Designing a minibinder against bacterial gluconokinase

The target is bacterial gluconokinase: MSAQHIVIMGVSGSGKSTVGALLAPLLGIDYRDGDDMHPQENIDKMAQGIALNDKDRWPWLESIGSWLAQQPDGAIVGCSALKRSYRDLIRSHCNTVIFVHVHGDFDTLYQRMNNRPGHFMPPTLLQSQWDTLEALSADEVGRVFDILDPPEKIAQQAASWIREVAVS

The starting binder is: SNFMNILLSEEEKEKFRKLMEKYGPIFDKVYGDFVKEVFGGSSLPPRSLTPEEFEELKERMKKYIPNYDADVEFALRNFLKMFFFQ

Backbone model:
């Protein structure tokens, strides 16, 4: 039986962690936030107000892929994974990884983030991530799920699709 | 974003949340205009702001936040860090 190795991708505020928390029990595996996997060097750099470049991201993305590959029962990692090159690097360390893209158009994302009580999502941050996002290519094993559906429905549909991919 | 859990203590998270409710829209407007002017587009800056660029941003913020203090600066610095987690 092949293990299920999943990255939930998408822009900040799209609901990756909510979908991940719902998907995990449906598949009987754990969810982990990929931001928790940064090496201390990256944490220190960001704490000092210094932006990460792609060279800083490479070891982090490698560790996500390597950690996933080492999970015998499978696992889910939340990681924005906005660029194809980031997804390729993860895949190079875990060739069975598949991507669940939690996605909405810009206006839908903006309205939802700004309608939440006690939350503020900077529109400039959303725009920056939106401009960075490279959609899943046809040759990538992954699927887009629309945030117009409730997160419970997204998790159920993702679980069904993931089981279909695992049988292939 | 998980940056608050990674970079901020529990006390700092609550402080940041309250300040962002009050100043977040101003930070976003002024920073967005600053990025367009300094970096020539709507893209995220390719790097951290230099100390000189940060001081210029701070002076622009002061035009909208007359009681700019250390708490507001704390919030502004952490607002900028939100852009590092991609």
């Amino acid at each position: 039986m092949s293990a299920q190795h999943i990255v939930i991708m998408g822009v900040s505020g799209s609901g990756k962690s909510t979908v991940g928390a719902l998907l995990a029990p449906l598949l009987g595996i754990d969810y982990r936030d990929g931001d928790d996997m940064h090496p201390q060097e990256n944490i220190d750099k960001m704490a000092q107000g210094i932006a990460l470049n792609d060279k800083d991201r490479w070891p982090w993305l490698e560790s996500i892929g390597s950690w996933l590959a080492q999970q015998p029962d499978g696992a889910i990692v939340g990681c924005s994974a906005l660029k194809r090159s980031y997804r390729d690097l993860i895949r190079s360390h875990c060739n069975t990884v598949i991507f669940v893209h939690v996605h909405g158009d810009f206006d839908t994302l903006y309205q939802r983030m700004n309608n939440r009580p006690g939350h503020f999502m900077p529109p400039t941050l959303l725009q920056s991530q939106w401009d960075t996002l490279e959609a899943l290519s046809a040759d990538e094993v992954g699927r887009v799920f629309d945030i117009l559906d409730p997160p419970e429905k997204i998790a159920q549909q993702a679980a069904s699709w993931i089981r279909e991919v695992a049988v292939s | 974003s998980n940056f608050m859990n990674i970079l901020l203590s529990e006390e700092e998270k609550e402080k940041f949340r309250k300040l962002m409710e009050k100043y977040g829209p101003i930070f976003d407007k002024v920073y967005g205009d600053f990025v367009k002017e300094v970096f020539g587009g709507s893209s995220l800056p390719p790097r951290s702001l230099t100390p000189e660029e940060f001081e210029e941003l701070k002076e622009r913020m002061k035009k909208y936040i007359p009681n700019y203090d250390a708490d507001v600066e704390f919030a502004l610095r952490n607002f900028l860090k939100m852009f590092f987690f991609q």

All structures and effects described here are computed predictions, and none has been tested in the lab.

1. Problem: Do the binder mutations P25L+D28Y+S42Q increase binding, decrease it or leave it unchanged? Solution: Predicted binding decreases sharply, so the starting binder remains the reference, the best design so far. In the binder's second helix, D28 lies against target F120, P122, P123 and T124, and hydrogen bonds to both the backbone and side chain of T124. Y28 keeps the first three contacts but loses T124. Binder L25 gives up proline's contact with target F120, and loop residue Q42 loses a faint one with target D131. The missing hydrogen bonds are a plausible cause, though three mutations arrive together.

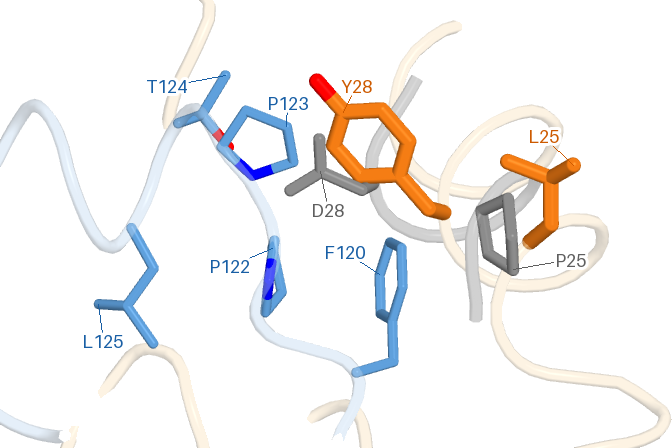
D28Y and P25L near target F120 and P122 to L125, with old side chains in gray, new ones in orange and target residues in blue. Here and below, any dashes link polar atoms that lie close in one sampled model; the text goes by what most predictions agree on, which may be fewer bonds.

2. Problem: If L7F+R47I were made, would binding suffer? Solution: No, predicted binding improves greatly, and this design becomes the reference. In the first helix, binder L7 touches target M46 and A47, while the larger F7 also reaches I43. Binder loop position 47 only grazes target A51, whether it holds arginine or isoleucine. Nearby, binder L44 and P45 gain contacts with target D131 and T124, respectively. An aromatic ring covering more of a hydrophobic patch could explain the gain, but its effect cannot be separated from that of R47I.

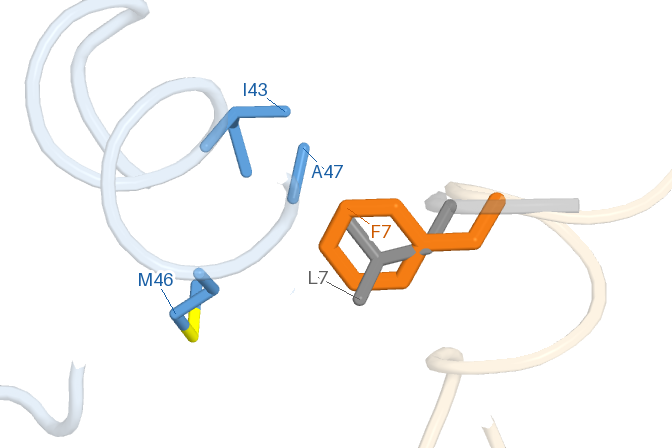
L7F beside target I43, M46 and A47.

3. Problem: Does R17Q+K81I+F84L weaken the interaction? Solution: Yes, the modelled interaction weakens, and the reference stays. In the second helix, binder Q17 loses arginine's light touch on target G118. In the fourth, binder I81 meets target M46 as well as A47, and L84 keeps phenylalanine's contacts with target M46, G49, I50 and A51. So little is lost that the contacts do not explain the decline.

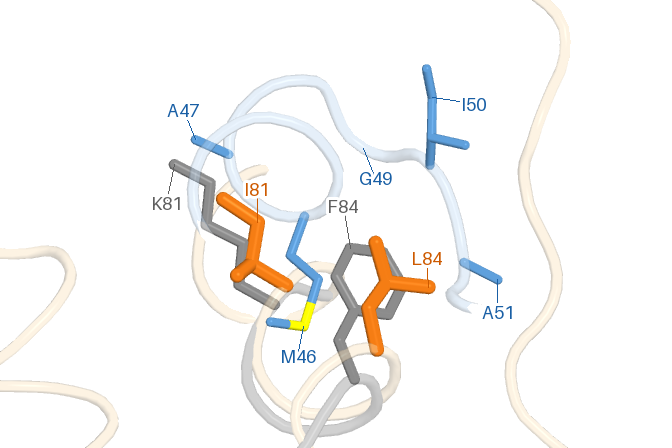
F84L and K81I beside target M46, A47 and G49 to A51.

4. Problem: What does F83M+F85M do to complex formation? Solution: It is predicted to be strongly disfavoured, so neither mutation is kept. In the fourth helix, binder M83 retains target T124 and L125 and adds P122. Just beyond that helix, binder M85 still meets target D35 and M46 but loses a backbone hydrogen bond to Q129. The binder's L44 and P45 also lose contacts with target D131, T124 and S128. The cost may lie partly in this loosened loop, despite new hydrogen bonds from binder Q86.

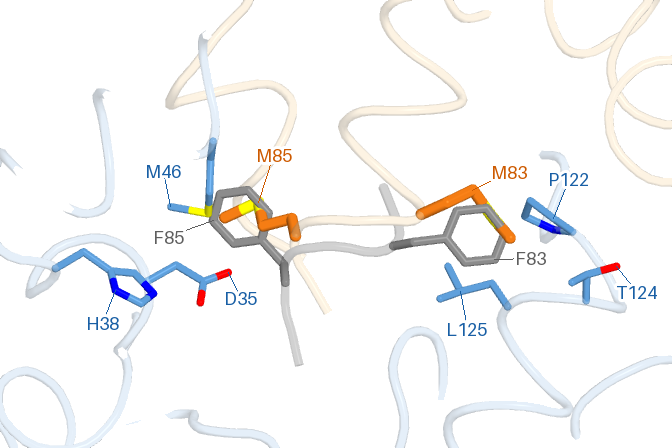
F85M and F83M with target D35, M46, P122, T124 and L125.

5. Problem: Is binding increased, decreased or unchanged by P25L+F83M? Solution: Computed binding decreases, and the reference stands. Binder L25 keeps target F120 and adds P123, while M83 again adds target P122. Elsewhere, binder L44 loses target D131, and binder Q86 loses a hydrogen bond to target S128. Those losses may matter: extra contacts at the mutated sites do not guarantee a better design.

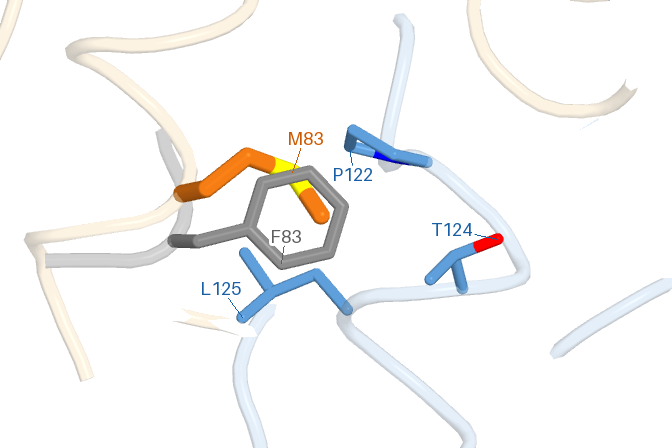
F83M beside target P122, T124 and L125.

6. Problem: Would binding suffer with I6V+D28F? Solution: Yes, it is predicted to suffer badly, and the pair is dropped. The variant cannot be placed reliably on the target, so its contacts are unknown. In the reference, binder I6 in the first helix touches target D35 and I43, and binder D28 hydrogen bonds to target T124. Valine has less reach, and phenylalanine's side chain cannot make those bonds. Together with design 1, this suggests that position 28 prefers a small hydrogen bond acceptor to a ring, though neither design isolates it.

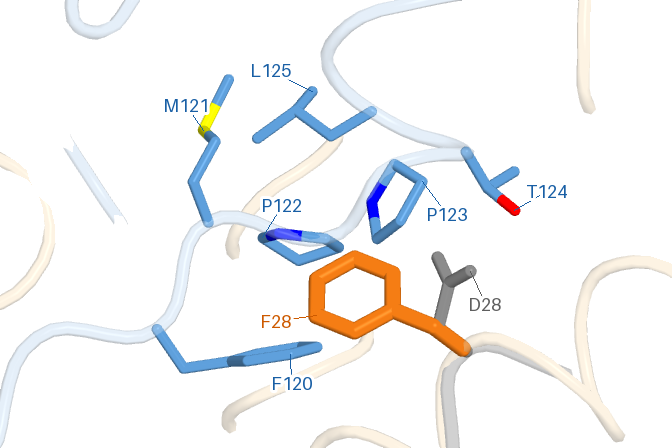
D28F, laid onto the earlier design's pose, beside target F120 to L125.

7. Problem: Does P45N+I47L loosen the binder's hold on the target? Solution: Yes, the predicted interaction is weaker, so the reference is retained. In the binder's loop, P45 rests against target T124 and makes a backbone hydrogen bond to S128. N45 trades these for a hydrogen bond to target T132, while binder L44 shifts from target D131 to Q127 and S128. Binder L47, like isoleucine, only brushes target A51. Proline's rigidity may help hold this loop in a useful shape.

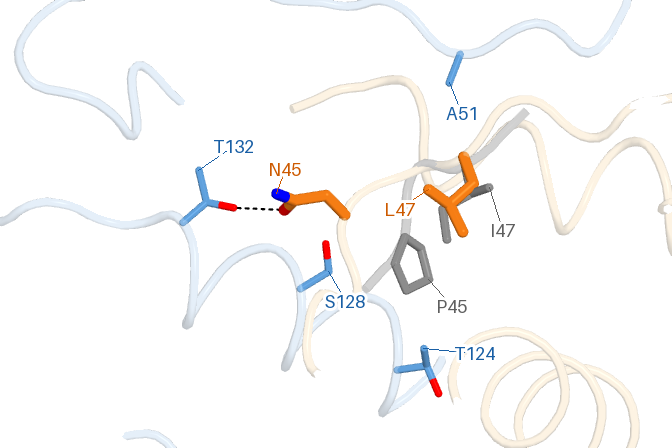
P45N and I47L with target A51, T124, S128 and T132.

8. Problem: How does complex formation respond to F54Q+F83M+F84L? Solution: It is predicted to be favoured, and all three mutations enter the reference. Binder M83 adds target P122, while L84 keeps target G49, I50 and A51 but loses M46. Binder Y31 gains target T124, and binder L44 moves from target D131 to Q127 and S128. Position 54, in the binder's third helix, has no lasting contact before or after. Since F83M and F84L each appear in earlier, poorer designs, the benefit may come from their pairing or indirectly from F54Q. The contacts do not settle which.

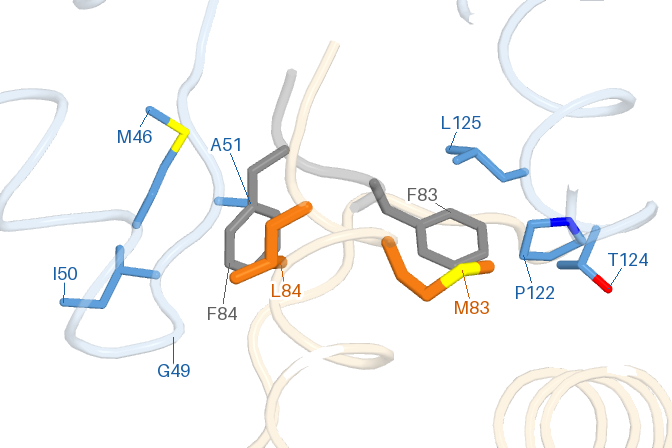
F84L and F83M with target M46, G49 to A51, P122, T124 and L125.

9. Problem: Does Y64V+R77K+K81I raise binding, lower it or leave it unchanged? Solution: Predicted binding is about unchanged, and design 8 remains the reference. Binder positions 64 and 77, in the third and fourth helices, do not consistently touch the target with either side chain. Binder position 81 only skims target M46 and A47, as lysine or isoleucine. A neutral result fits such marginal involvement.

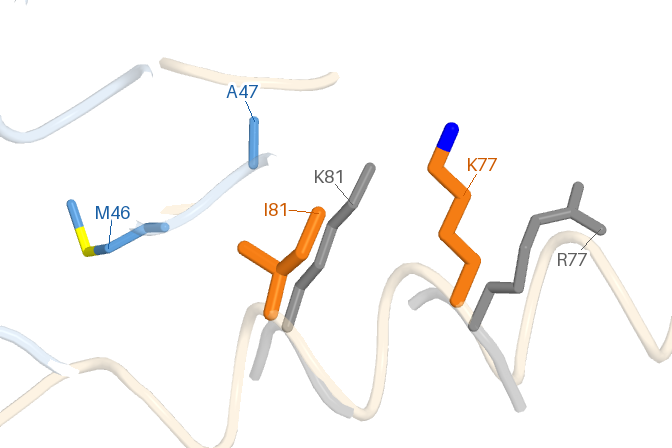
K81I and R77K, shown with target M46 and A47.

10. Problem: If P25L+S43A were introduced, would binding suffer? Solution: No, it is expected to hold steady, and the reference stays. Binder L25 again reaches target P123 in addition to F120, while binder loop position 43 makes no persistent contact as serine or alanine. Leucine seems tolerated at position 25 here, but its longer reach brings no evident benefit.

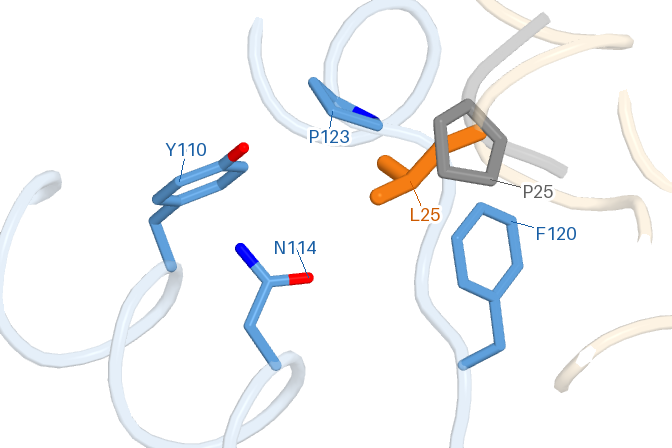
P25L with target Y110, N114, F120 and P123.

11. Problem: Does F79E+F85Y+Q86S weaken the interaction? Solution: Yes, the prediction is much weaker, and the mutations are discarded. No trustworthy bound arrangement emerges, leaving only the old contacts to go on. Binder F79, in the fourth helix, sits against target P122. At the binder's tail, F85 meets target D35 and M46, and Q86 hydrogen bonds to target R57. A charged glutamate would probably suit the nonpolar proline ring poorly, and serine may be too short to reach the arginine. Tyrosine's added hydroxyl could also contribute.

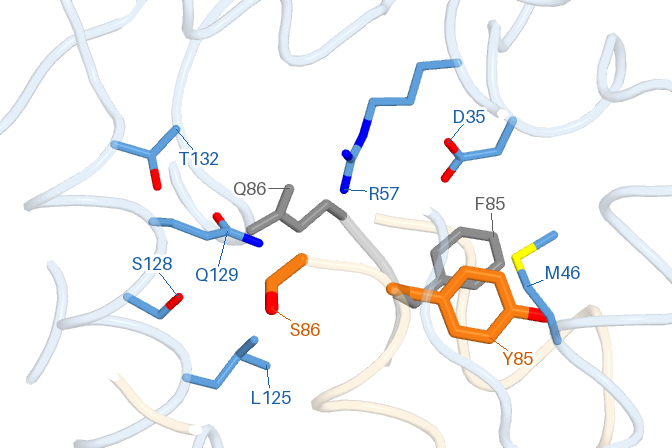
Q86S and F85Y with target D35, M46, R57, S128 and Q129.

12. Problem: What is the outcome of R17Q+P25L+F85M for complex formation? Solution: It is predicted to be essentially unaffected, so the reference stands. Binder Q17 replaces arginine's glancing contacts at target G118 and H119 with a hydrogen bond to the G118 backbone. Binder L25 adds target P123, while binder M85 keeps target M46 but loses D35. These changes may offset one another, or each may simply be small.

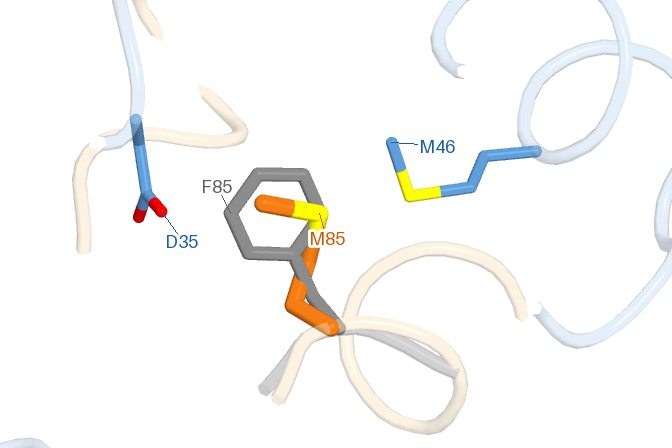
F85M beside target D35 and M46.

13. Problem: Is binding increased, decreased or unchanged with G32A+F85M? Solution: Computed binding is roughly unchanged, and neither mutation is carried forward. In the second helix, binder A32 just brushes target T124, as glycine does. Binder M85 keeps both target D35 and M46 this time, and adds a backbone hydrogen bond to target Q129. Flexible, hydrophobic methionine appears able to stand in for the ring in this reference.

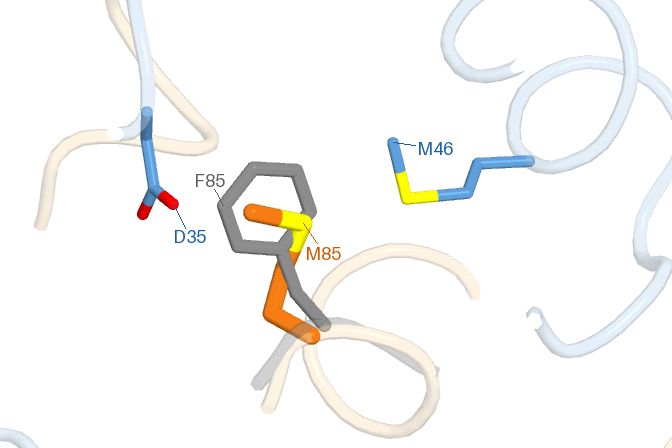
F85M with target D35 and M46.

14. Problem: Would G24M+I47V+M83Y make binding suffer? Solution: Yes, predicted binding falls steeply, and the reference is kept. In the second helix, binder M24 reaches target P122, where glycine only grazes F120. Binder V47 sits more firmly against target A51. Binder Y83 loses target P122 but hydrogen bonds to T124 and the backbone of L125. Meanwhile, binder F7 loses target I43, and binder E21 loses its hydrogen bond to target G118. Two bulkier side chains may shift the binder enough to outweigh their local gains.

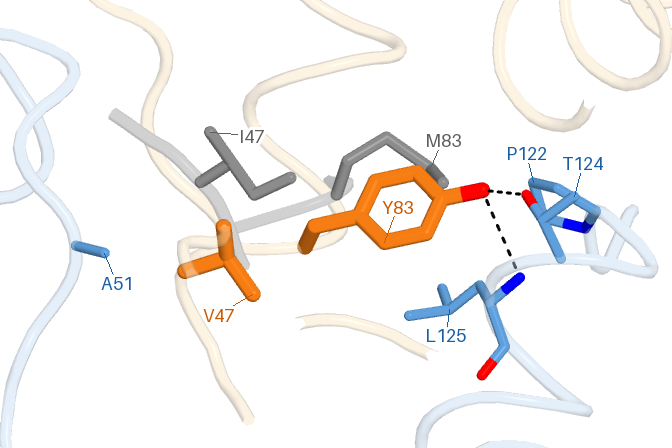
M83Y and I47V with target A51, P122, T124 and L125.

15. Problem: Is the interaction weakened by M61V+F85M? Solution: No, the modelled interaction is essentially unaffected, and the reference stays. Binder position 61, in the third helix, has no stable target contact in either form. Binder M85 holds target M46 and lets go of D35. Across the neutral F85M designs, the D35 contact comes and goes, suggesting that it matters little.

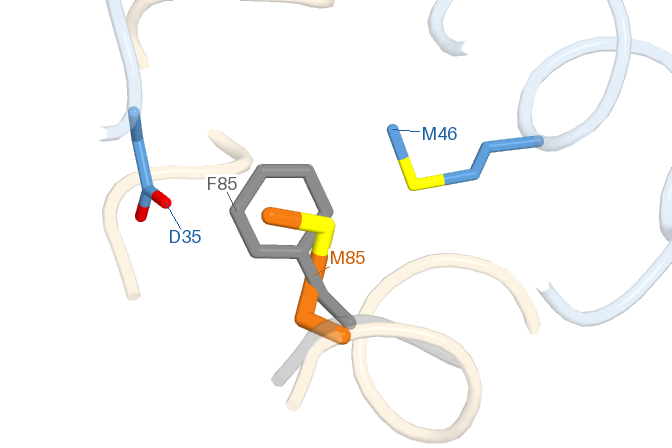
F85M next to target D35 and M46.

16. Problem: How does F7I+E21D+F79Y affect complex formation? Solution: It is predicted to be strongly disfavoured, so the reference is unchanged. Binder I7 only skims target I43 and A47 and loses M46, all of which F7 covers. In the second helix, binder D21 preserves glutamate's hydrogen bond to the backbone of target G118, and binder Y79 still meets target P122. Contacts around binder L44 and P45 also rearrange. Losing the ring at position 7 is a likely contributor, consistent with design 2, although it is not tested alone.

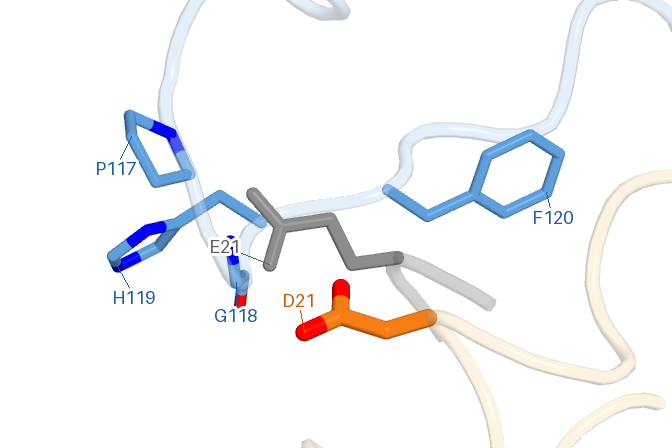
E21D beside target P117, G118, H119 and F120.

The best design overall is design 8, which carries L7F+R47I+F54Q+F83M+F84L. It is predicted to bind far better than the starting binder, and its interface is modelled with confidence.

Its sequence is: SNFMNIFLSEEEKEKFRKLMEKYGPIFDKVYGDFVKEVFGGSSLPPISLTPEEQEELKERMKKYIPNYDADVEFALRNFLKMMLFQ

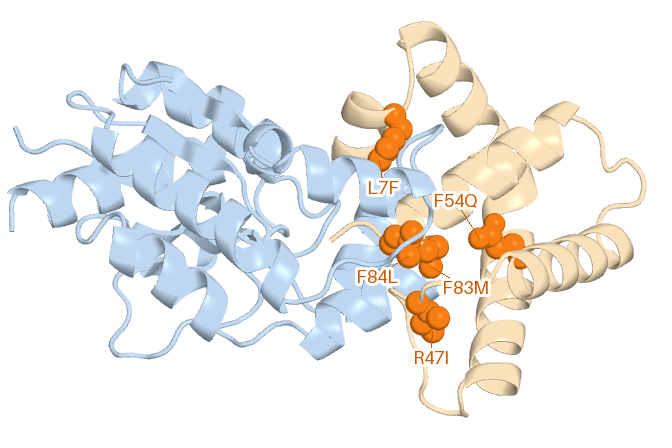
The final complex, with the target in pale blue, the binder in pale orange and side chains that differ from the start as orange spheres.

What does this target want from a binder? The predictions favour hydrophobic cover over two regions. On one side, aromatic F7 of the binder spans target I43, M46 and A47, binder L84 lies along target G49 to A51, and either phenylalanine or methionine at binder position 85 meets target M46. On the other, binder M20 and P25 cover target F120, while binder F79, M82 and M83 gather around target P122. M83 and L84 are favoured as a set with Q54, and are not shown to help separately.

The favoured designs also keep well-placed polar contacts: binder D28 to target T124, the backbone of binder P45 to target S128 and, in the final design, binder E21 to target G118 and binder Q86 to target R57. The predictions argue against aromatic residues at binder position 28, isoleucine at 7, asparagine at 45, glutamate at 79, and added bulk at 24 and 83 together. Because every design changes several residues at once, each of these preferences remains an inference.